# Fitting a minibinder to bacterial MsrB

Aromatic rings, charged side chains and exposed backbone lie close together at this site on bacterial peptide methionine sulfoxide reductase MsrB. A binder has to cover the greasy surfaces while compensating any polar group that it takes out of water.

Target sequence: MSEHLSPSGHDLTPLTDQEKQQRAAALTPEEQRILLNQGTEPPFCGGLLDNKEDGVYHCKLCDLPLFHSATKFESGTGWPSFYQPVDDTHIRRLEDHSHGMIRTEIRCARCDGHLGHVFPDGPPPTGERHCLNSASLVFKVG

Starting minibinder, 75 residues: NMKKEDFIESMNDLMQQILGVVVSKETVRELREFAKREGLKELEDLLDELEKHPEKHKELHKKIMKAYVKFLKSQ

Co-folded model of the target and the binder:
Amino acid sequence: MSEHLSPSGHDLTPLTDQEKQQRAAALTPEEQRILLNQGTEPPFCGGLLDNKEDGVYHCKLCDLPLFHSATKFESGTGWPSFYQPVDDTHIRRLEDHSHGMIRTEIRCARCDGHLGHVFPDGPPPTGERHCLNSASLVFKVG
Amino acid sequence: NMKKEDFIESMNDLMQQILGVVVSKETVRELREFAKREGLKELEDLLDELEKHPEKHKELHKKIMKAYVKFLKSQ
Repeated sequence: MSEHLSPSGHDLTPLTDQEKQQRAAALTPEEQRILLNQGTEPPFCGGLLDNKEDGVYHCKLCDLPLFHSATKFESGTGWPSFYQPVDDTHIRRLEDHSHGMIRTEIRCARCDGHLGHVFPDGPPPTGERHCLNSASLVFKVG
Repeated sequence: NMKKEDFIESMNDLMQQILGVVVSKETVRELREFAKREGLKELEDLLDELEKHPEKHKELHKKIMKAYVKFLKSQ
């Protein structure tokens, strides 16, 4: 099997359907709705919204690192917001025309799990707001 | 027409993006019509204002969010 290392040295080899199903069995129904079925958690309900600890937010399904706490900012939206991923190749961007809106969906590049959306109203240096569902993330100190 | 779970998912999506982008009048109208049908007067009035004045999306964001969170807590 060919090696799929990101520039930051992380394995991007896609999960098999079996691996994905096995990991998904440990998710709550709400986490499955969000990660596997493109749901959006209600505002102000996510457990990571107010997290201020230093560390890295990983994909809850496949454990790929996605966002460093240093890029997290207060957007006032009720969802965790980041202006930059740890590695641009860890995030897939897809055009989303759902609900009469044109948005850019972001997904985990390894497992294709739904993370949220990215908007052009964020702060410097990127001008981007990566708006995440807490249910798609697990936080690791450090 | 629109069911409650579809309304909630669409409102979550709307609230996630309303700060940064203008949403189509058709989408806002569908949400307003649900709010009217279900007697959600505060949401209906705010969505009506958004439908009529889509350029006010940033100004209306906090008001709509507050009314929407109140609705969610009542479920």

All structures and binding effects here come from computation rather than experiment. Each design is compared with the baseline, meaning the best design so far, and every replacement is in the binder.

## Helix 1 and the loop that follows

Design 1. Binder loop residue V23 rests against target M101. Does V23->P favour or disfavour binding?

Result: It is predicted to do neither, and the baseline stands. Proline finds no lasting contact with the target, which suggests that this valine contact is dispensable.

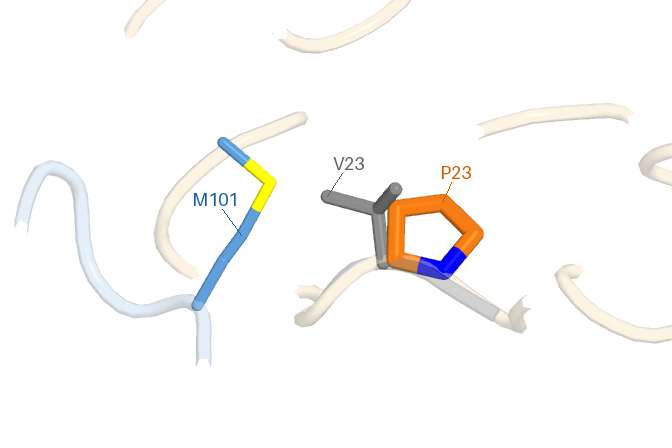
V23->P beside target M101, with the old side chain gray, the new one orange and target residues blue. Here and below, any dashes link polar atoms that lie close in one sampled model; the text follows the consensus of the predictions, so the two can differ.

Design 2. E9, in binder helix 1, only grazes target R33, Q38 and G39. Does the E9->Q variant outperform the baseline?

Result: No, they are predicted to bind alike, so E9 stays. Glutamine hydrogen-bonds to target R33 and T40 and lies against G39. These bonds may only repay the cost of shedding water.

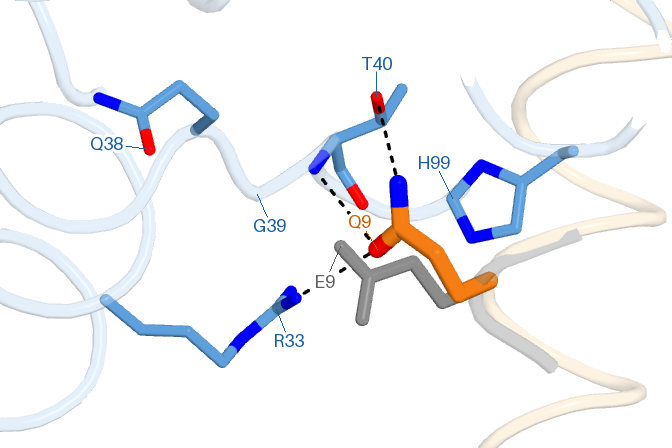
E9->Q with target R33, Q38, G39 and T40.

Design 3. Binder N12 sits against target T40 and hydrogen-bonds to its backbone. Would N12->M hurt binding?

Result: No, no real effect is expected, and N12 remains. Methionine touches target T40, P43 and W79, while hydrogen bonds rearrange elsewhere. The wider nonpolar contact may offset the lost backbone bond.

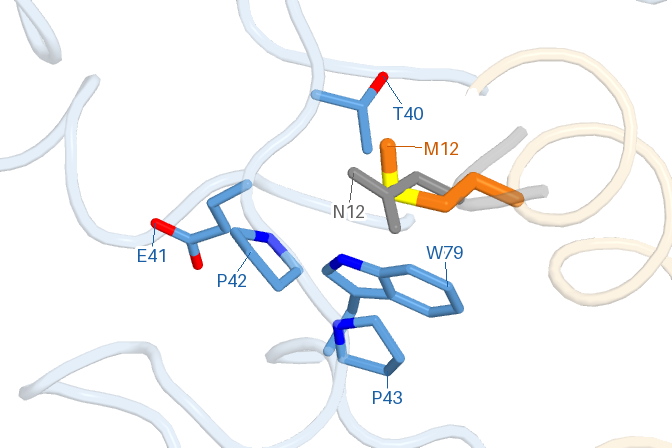
N12->M with target T40, P43 and W79.

Design 4. Binder M15 leans on target W79. Briefly, what does M15->Y do to binding?

Result: It greatly impairs predicted binding and is dropped. No reliable bound arrangement emerges, so contacts cannot explain the loss. A rigid ring may not fit where flexible methionine does.

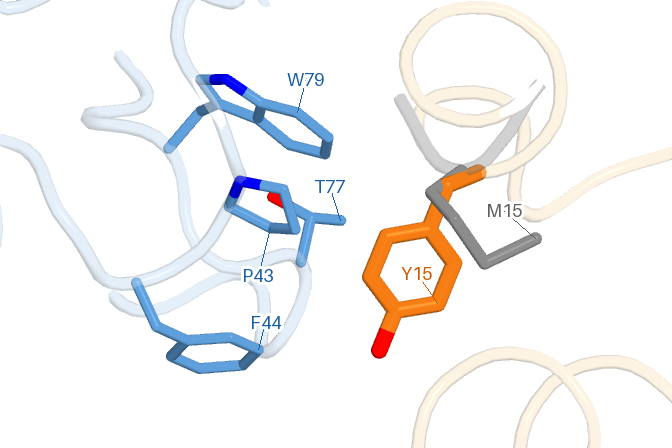
M15->Y with target P43, F44, T77 and W79.

Design 5. Binder Q17 lies against target M101, R103 and F119. If only Q17->K separates a variant from the baseline, how does its affinity compare?

Result: Predicted affinity is lower, and the baseline holds. Lysine touches the same three residues, but probably pays for bringing a positive charge beside target R103.

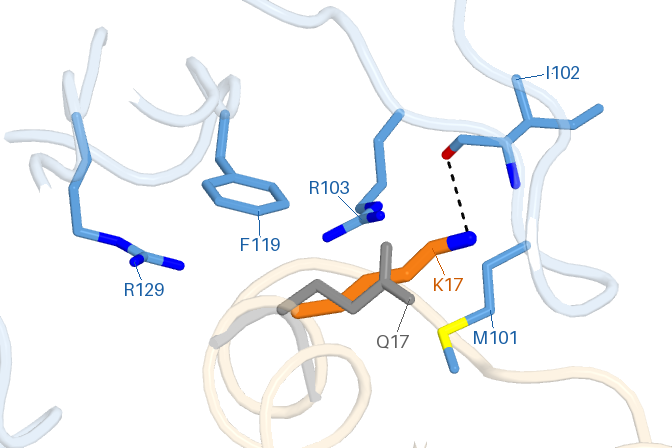
Q17->K with target M101, R103 and F119.

Design 6. Binder N12 bonds to the backbone of target T40, while L14 just brushes target M101. Do N12->V and L14->V together favour or disfavour binding?

Result: They strongly disfavour modelled binding, and neither is kept. The complex is too uncertain to read contacts from. Valine branches close to the backbone and suits helices poorly, so two might unsettle helix 1.

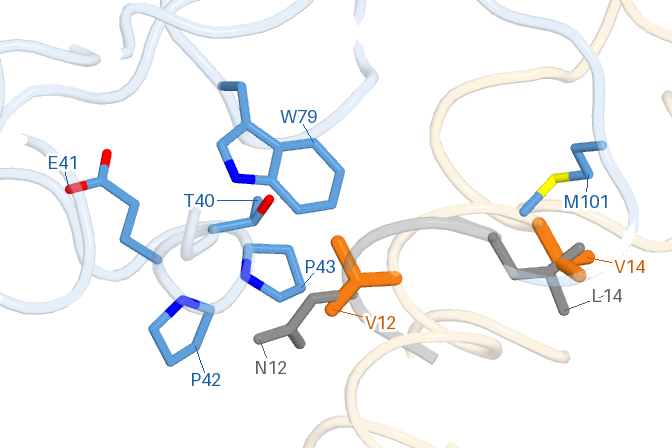
N12->V and L14->V with target T40, W79 and M101.

Design 7. Binder N12 meets target T40, and Q17 meets target M101, R103 and F119. Does a variant with N12->I and Q17->F outperform the baseline?

Result: No, it is predicted to bind far more weakly and is set aside. It settles into no dependable position on the target, and this pair alone cannot show which replacement is responsible.

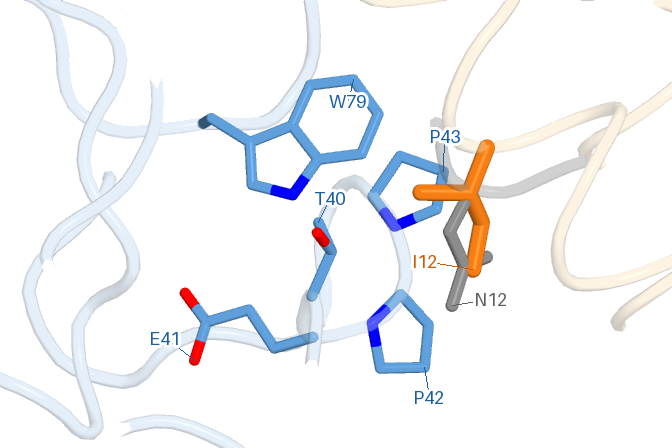
N12->I with target T40, P42, P43 and W79.

Design 8. G20, in the binder loop, hydrogen-bonds through its backbone to target D121. Would G20->A hurt how the binder sticks?

Result: No, it is predicted to help, and A20 enters the baseline. Alanine nestles against target F119 and D121 in place of that bond. Its methyl group probably fills a small gap, and may also restrain the loop.

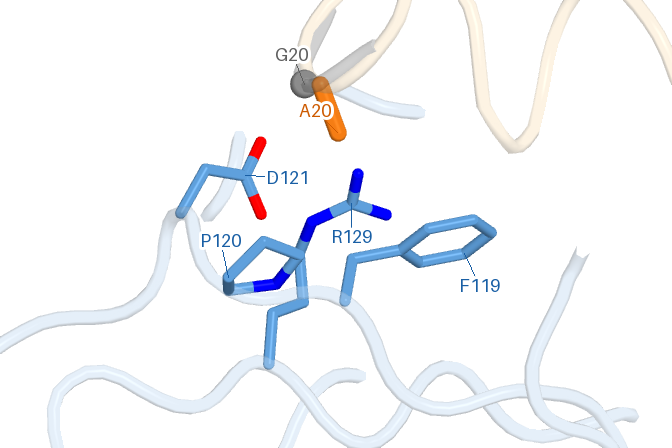
G20->A with target F119, P120, D121 and R129.

## Helix 1 between target T40, W79 and R103

Design 9. Binder D13 forms a salt bridge with target R103. Binder Q16 touches target W79, F119 and C131, and hydrogen-bonds to H117 and, through its backbone, R129. In short, how do D13->N and Q16->M affect binding?

Result: They improve predicted binding, and both join the baseline. N13 hydrogen-bonds to target T40, H99 and R103. M16 gives up the bond to target H117, keeps the other contacts and adds T40. A neutral amide plausibly suits the polar cluster and methionine the aromatic one, but neither can be credited separately.

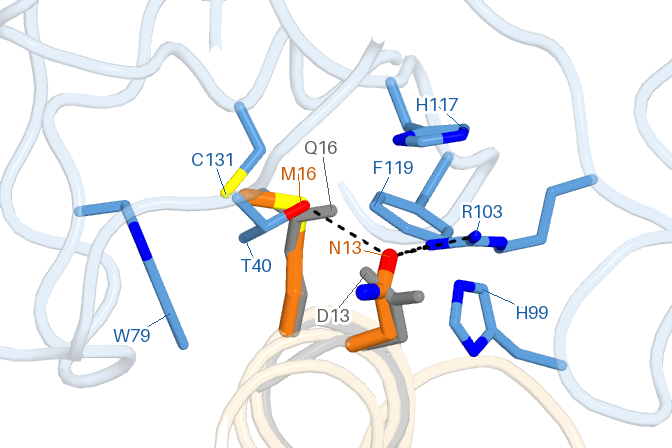
D13->N and Q16->M with target T40, W79, H99, R103 and F119.

Design 10. Binder N12 now touches target P42 as well as T40, whose backbone it still bonds. Imagine the baseline with only N12->D: how would affinity compare?

Result: Computed affinity is lower, so N12 stays. Aspartate touches target T40 without the bond, and binder E9 loses its salt bridge to target R33. A likely cause is that aspartate, despite its similar shape, cannot donate a hydrogen bond to a backbone carbonyl.

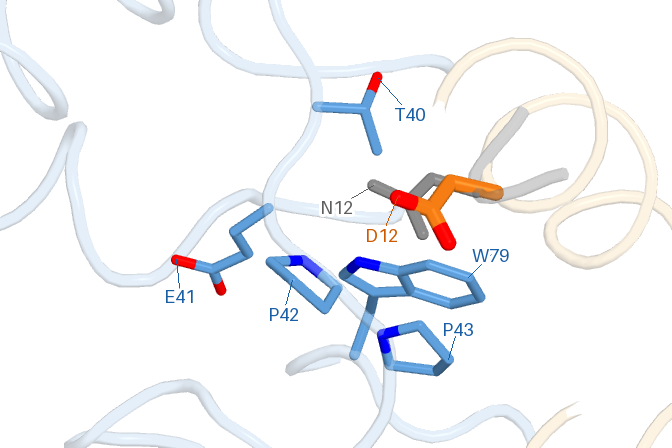
N12->D with target T40, E41 and P42.

Design 11. Binder N13 bonds to target T40, H99 and R103, while loop residue L19 skims target S75, T77 and D121. Do N13->H and L19->P favour or disfavour binding?

Result: They are predicted to disfavour it heavily and are discarded. H13 loses the bond to target H99, P19 remains at the fringe, and binder Q17 loses a bond to target R103. The ring may disturb the polar network, proline may distort the loop, or both.

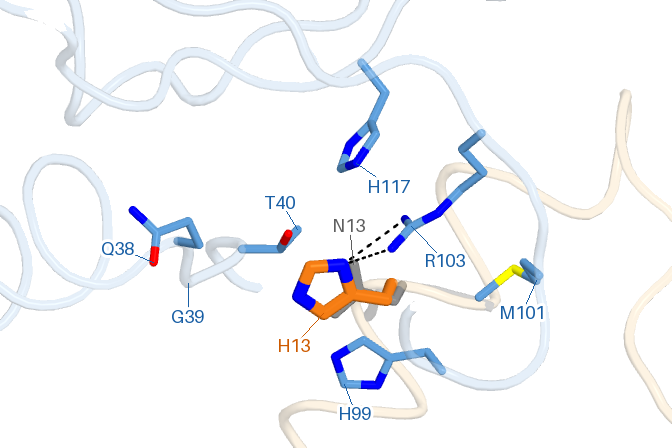
N13->H with target T40, H99 and R103.

Design 12. In this baseline, binder E9 forms a salt bridge with target R33, touches G39 and bonds to the T40 backbone. Does the E9->D variant bind better?

Result: No, it is predicted to underperform, and E9 is retained. Aspartate keeps the salt bridge and bonds to target H99, but lets go of G39 and T40. One carbon shorter, it seems unable to reach both the arginine and that target loop.

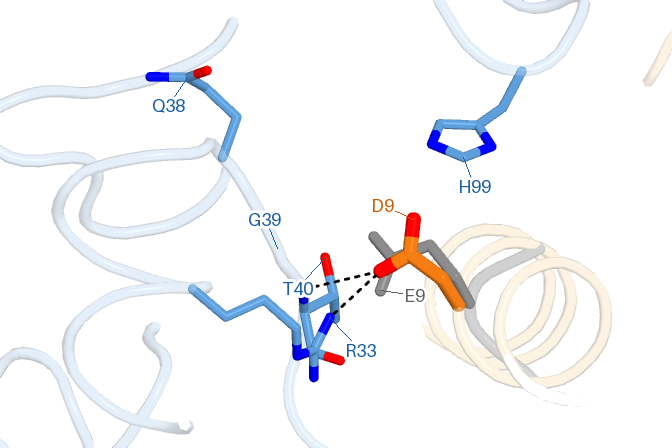
E9->D with target R33, G39, T40 and H99.

Design 13. Binder N12 contacts target T40 and P42, whereas L19 hardly reaches target S75, T77 and D121. Would N12->M with L19->A hurt binding?

Result: Yes, the pair is predicted to hurt badly and is not kept. No trustworthy complex is obtained. Because N12->M alone is neutral in design 3, L19 may support the binder's own shape, although the baseline also differs between the two tests.

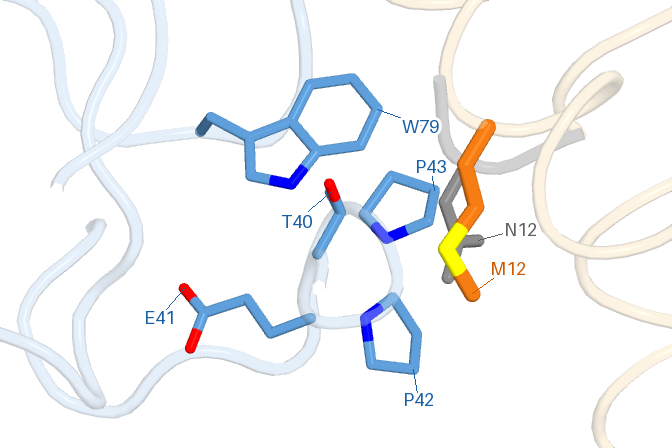
N12->M with target T40, E41, P42, P43 and W79.

Design 14. Binder M16 touches target T40, W79, F119 and C131. Binder Q17 touches target M101, R103 and F119, bonding to R103. Briefly, what do M16->S and Q17->Y do to binding?

Result: They impair modelled binding, leaving the baseline unchanged. Serine retains only target W79 and the backbone bond to R129, while tyrosine keeps glutamine's neighbours without its bond. Lost nonpolar contact at position 16 is a plausible, though not isolated, cause.

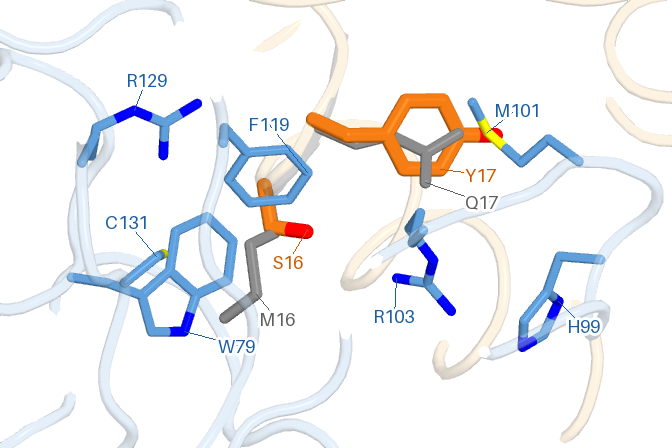
M16->S and Q17->Y with target W79, M101, R103, F119 and C131.

Design 15. Binder N12 holds the backbone of target T40, next to P42. With N12->H as the only difference, how would affinity compare?

Result: Predicted affinity is far lower, so asparagine stays. Histidine keeps the bond and spreads across target T40, E41, P42 and P43, so its own contacts do not explain the drop. Binder M16 loses target T40 and Q17 its bond to target R103, suggesting that the ring shifts the helix.

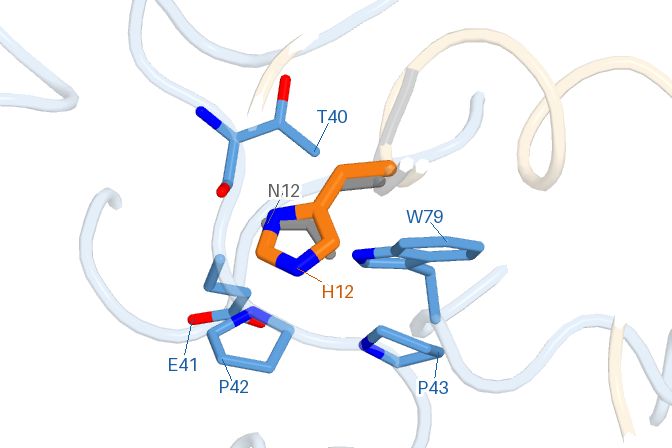
N12->H with target T40, E41, P42 and P43.

## The surface around target H99, M101 and F119

Design 16. Binder Q17 hydrogen-bonds to target R103 and lies beside M101 and F119. Does Q17->F favour or disfavour binding?

Result: Neither, by prediction, and it is not adopted. Phenylalanine adds target H117 but loses the R103 bond, and binder M16 loses its backbone bond to target R129. Gains and losses may cancel. This tolerance casts suspicion on N12->I in design 7, albeit on another baseline.

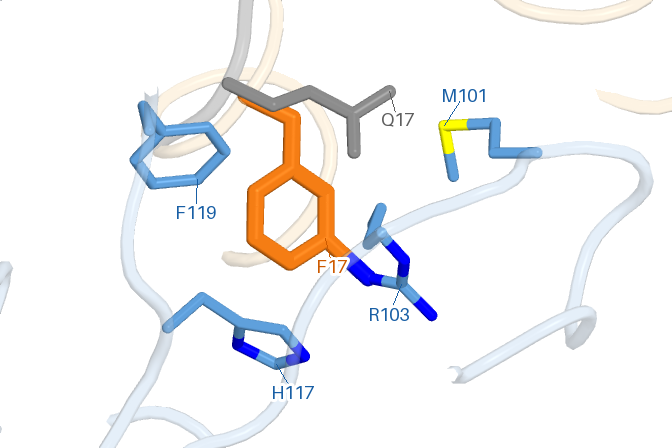
Q17->F with target M101, R103, H117 and F119.

Design 17. Binder Q17 still meets target M101, R103 and F119. Does the Q17->A variant outperform the baseline?

Result: Yes, its predicted binding is far stronger, and it becomes the baseline. Alanine touches target M101 and F119 and leaves R103. Binder M16 loses target T40, but binder N12, V21 and T27 gain contact with target E41, F119 and H99, respectively. A small, helix-friendly side chain may let the whole binder seat more closely.

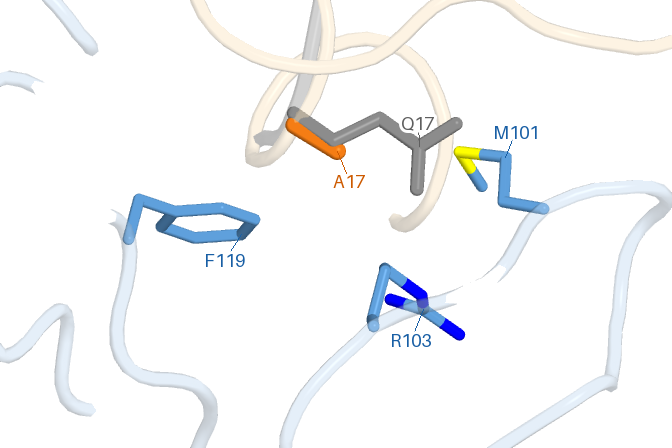
Q17->A with target M101, R103 and F119.

Design 18. Binder S10 makes only glancing contact with target H99. Would S10->F weaken binding?

Result: No, little change is expected, and S10 stays. Phenylalanine rests on target H99, but binder N13 loses its bond to that histidine, and T27 its packing there. Binder A17 also parts from target M101, so the ring appears to trade contacts.

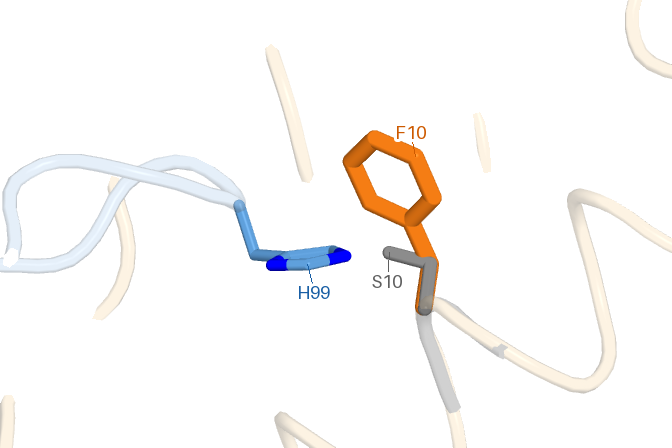
S10->F with target H99.

Design 19. Binder N13 hydrogen-bonds to target T40, H99 and R103. In brief, how does N13->Y affect binding?

Result: It sharply impairs predicted binding and is rejected. Tyrosine touches those residues and target H117, and bonds to the Q38 backbone, but asparagine's bonds are gone. Binder E9 also releases target G39 and T40. The ring probably crowds this polar cluster.

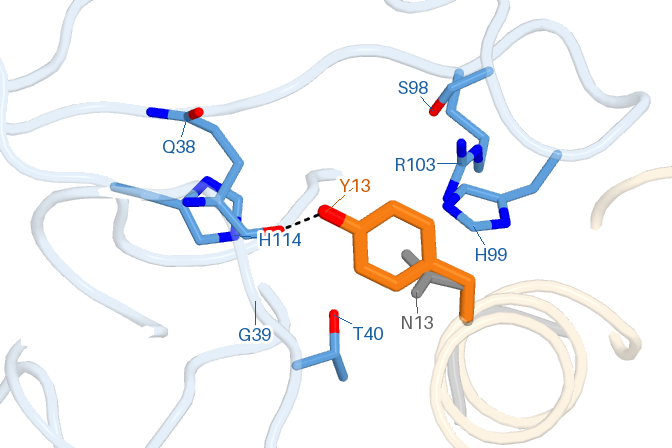
N13->Y with target Q38, T40, H99 and R103.

## The whole interface

The best design overall is design 17, which carries D13->N, Q16->M, Q17->A and G20->A. It is predicted to bind far better than the start, with a confidently modelled interface.

Final sequence: NMKKEDFIESMNNLMMAILAVVVSKETVRELREFAKREGLKELEDLLDELEKHPEKHKELHKKIMKAYVKFLKSQ

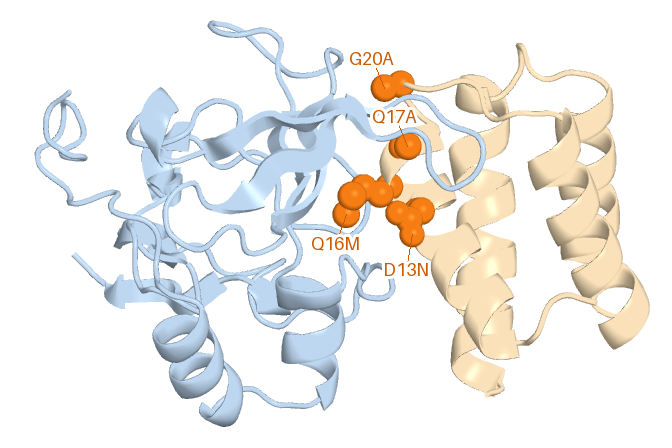
The final complex, with the target pale blue, the binder pale orange and side chains that differ from the start as orange spheres.

The predictions favour a helix 1 that is polar early and nonpolar later. Binder position 9 suits glutamate, long enough to reach target R33 and the T40 backbone, though glutamine does as well in the starting design. Positions 12 and 13 suit asparagine, a compact neutral amide, bonding to target T40 and, from position 13, also to H99 and R103.

Further along, the predictions favour flexible methionines at binder positions 15 and 16 against target W79, and alanines at 17 and 20 against target F119. Binder M65, Y68, V69 and L72 in helix 4 cover target P43 and F44, although no design tests them.

The predictions argue against rings at binder positions 12, 13 and 15, aspartate at 9 or 12, and lysine at 17. Valine or isoleucine at 12, serine at 16 and replacing L14 or L19 also look risky, but are tested only in pairs. Extra contact from a larger side chain is no guarantee of stronger predicted binding here, where the largest gain comes from making one smaller.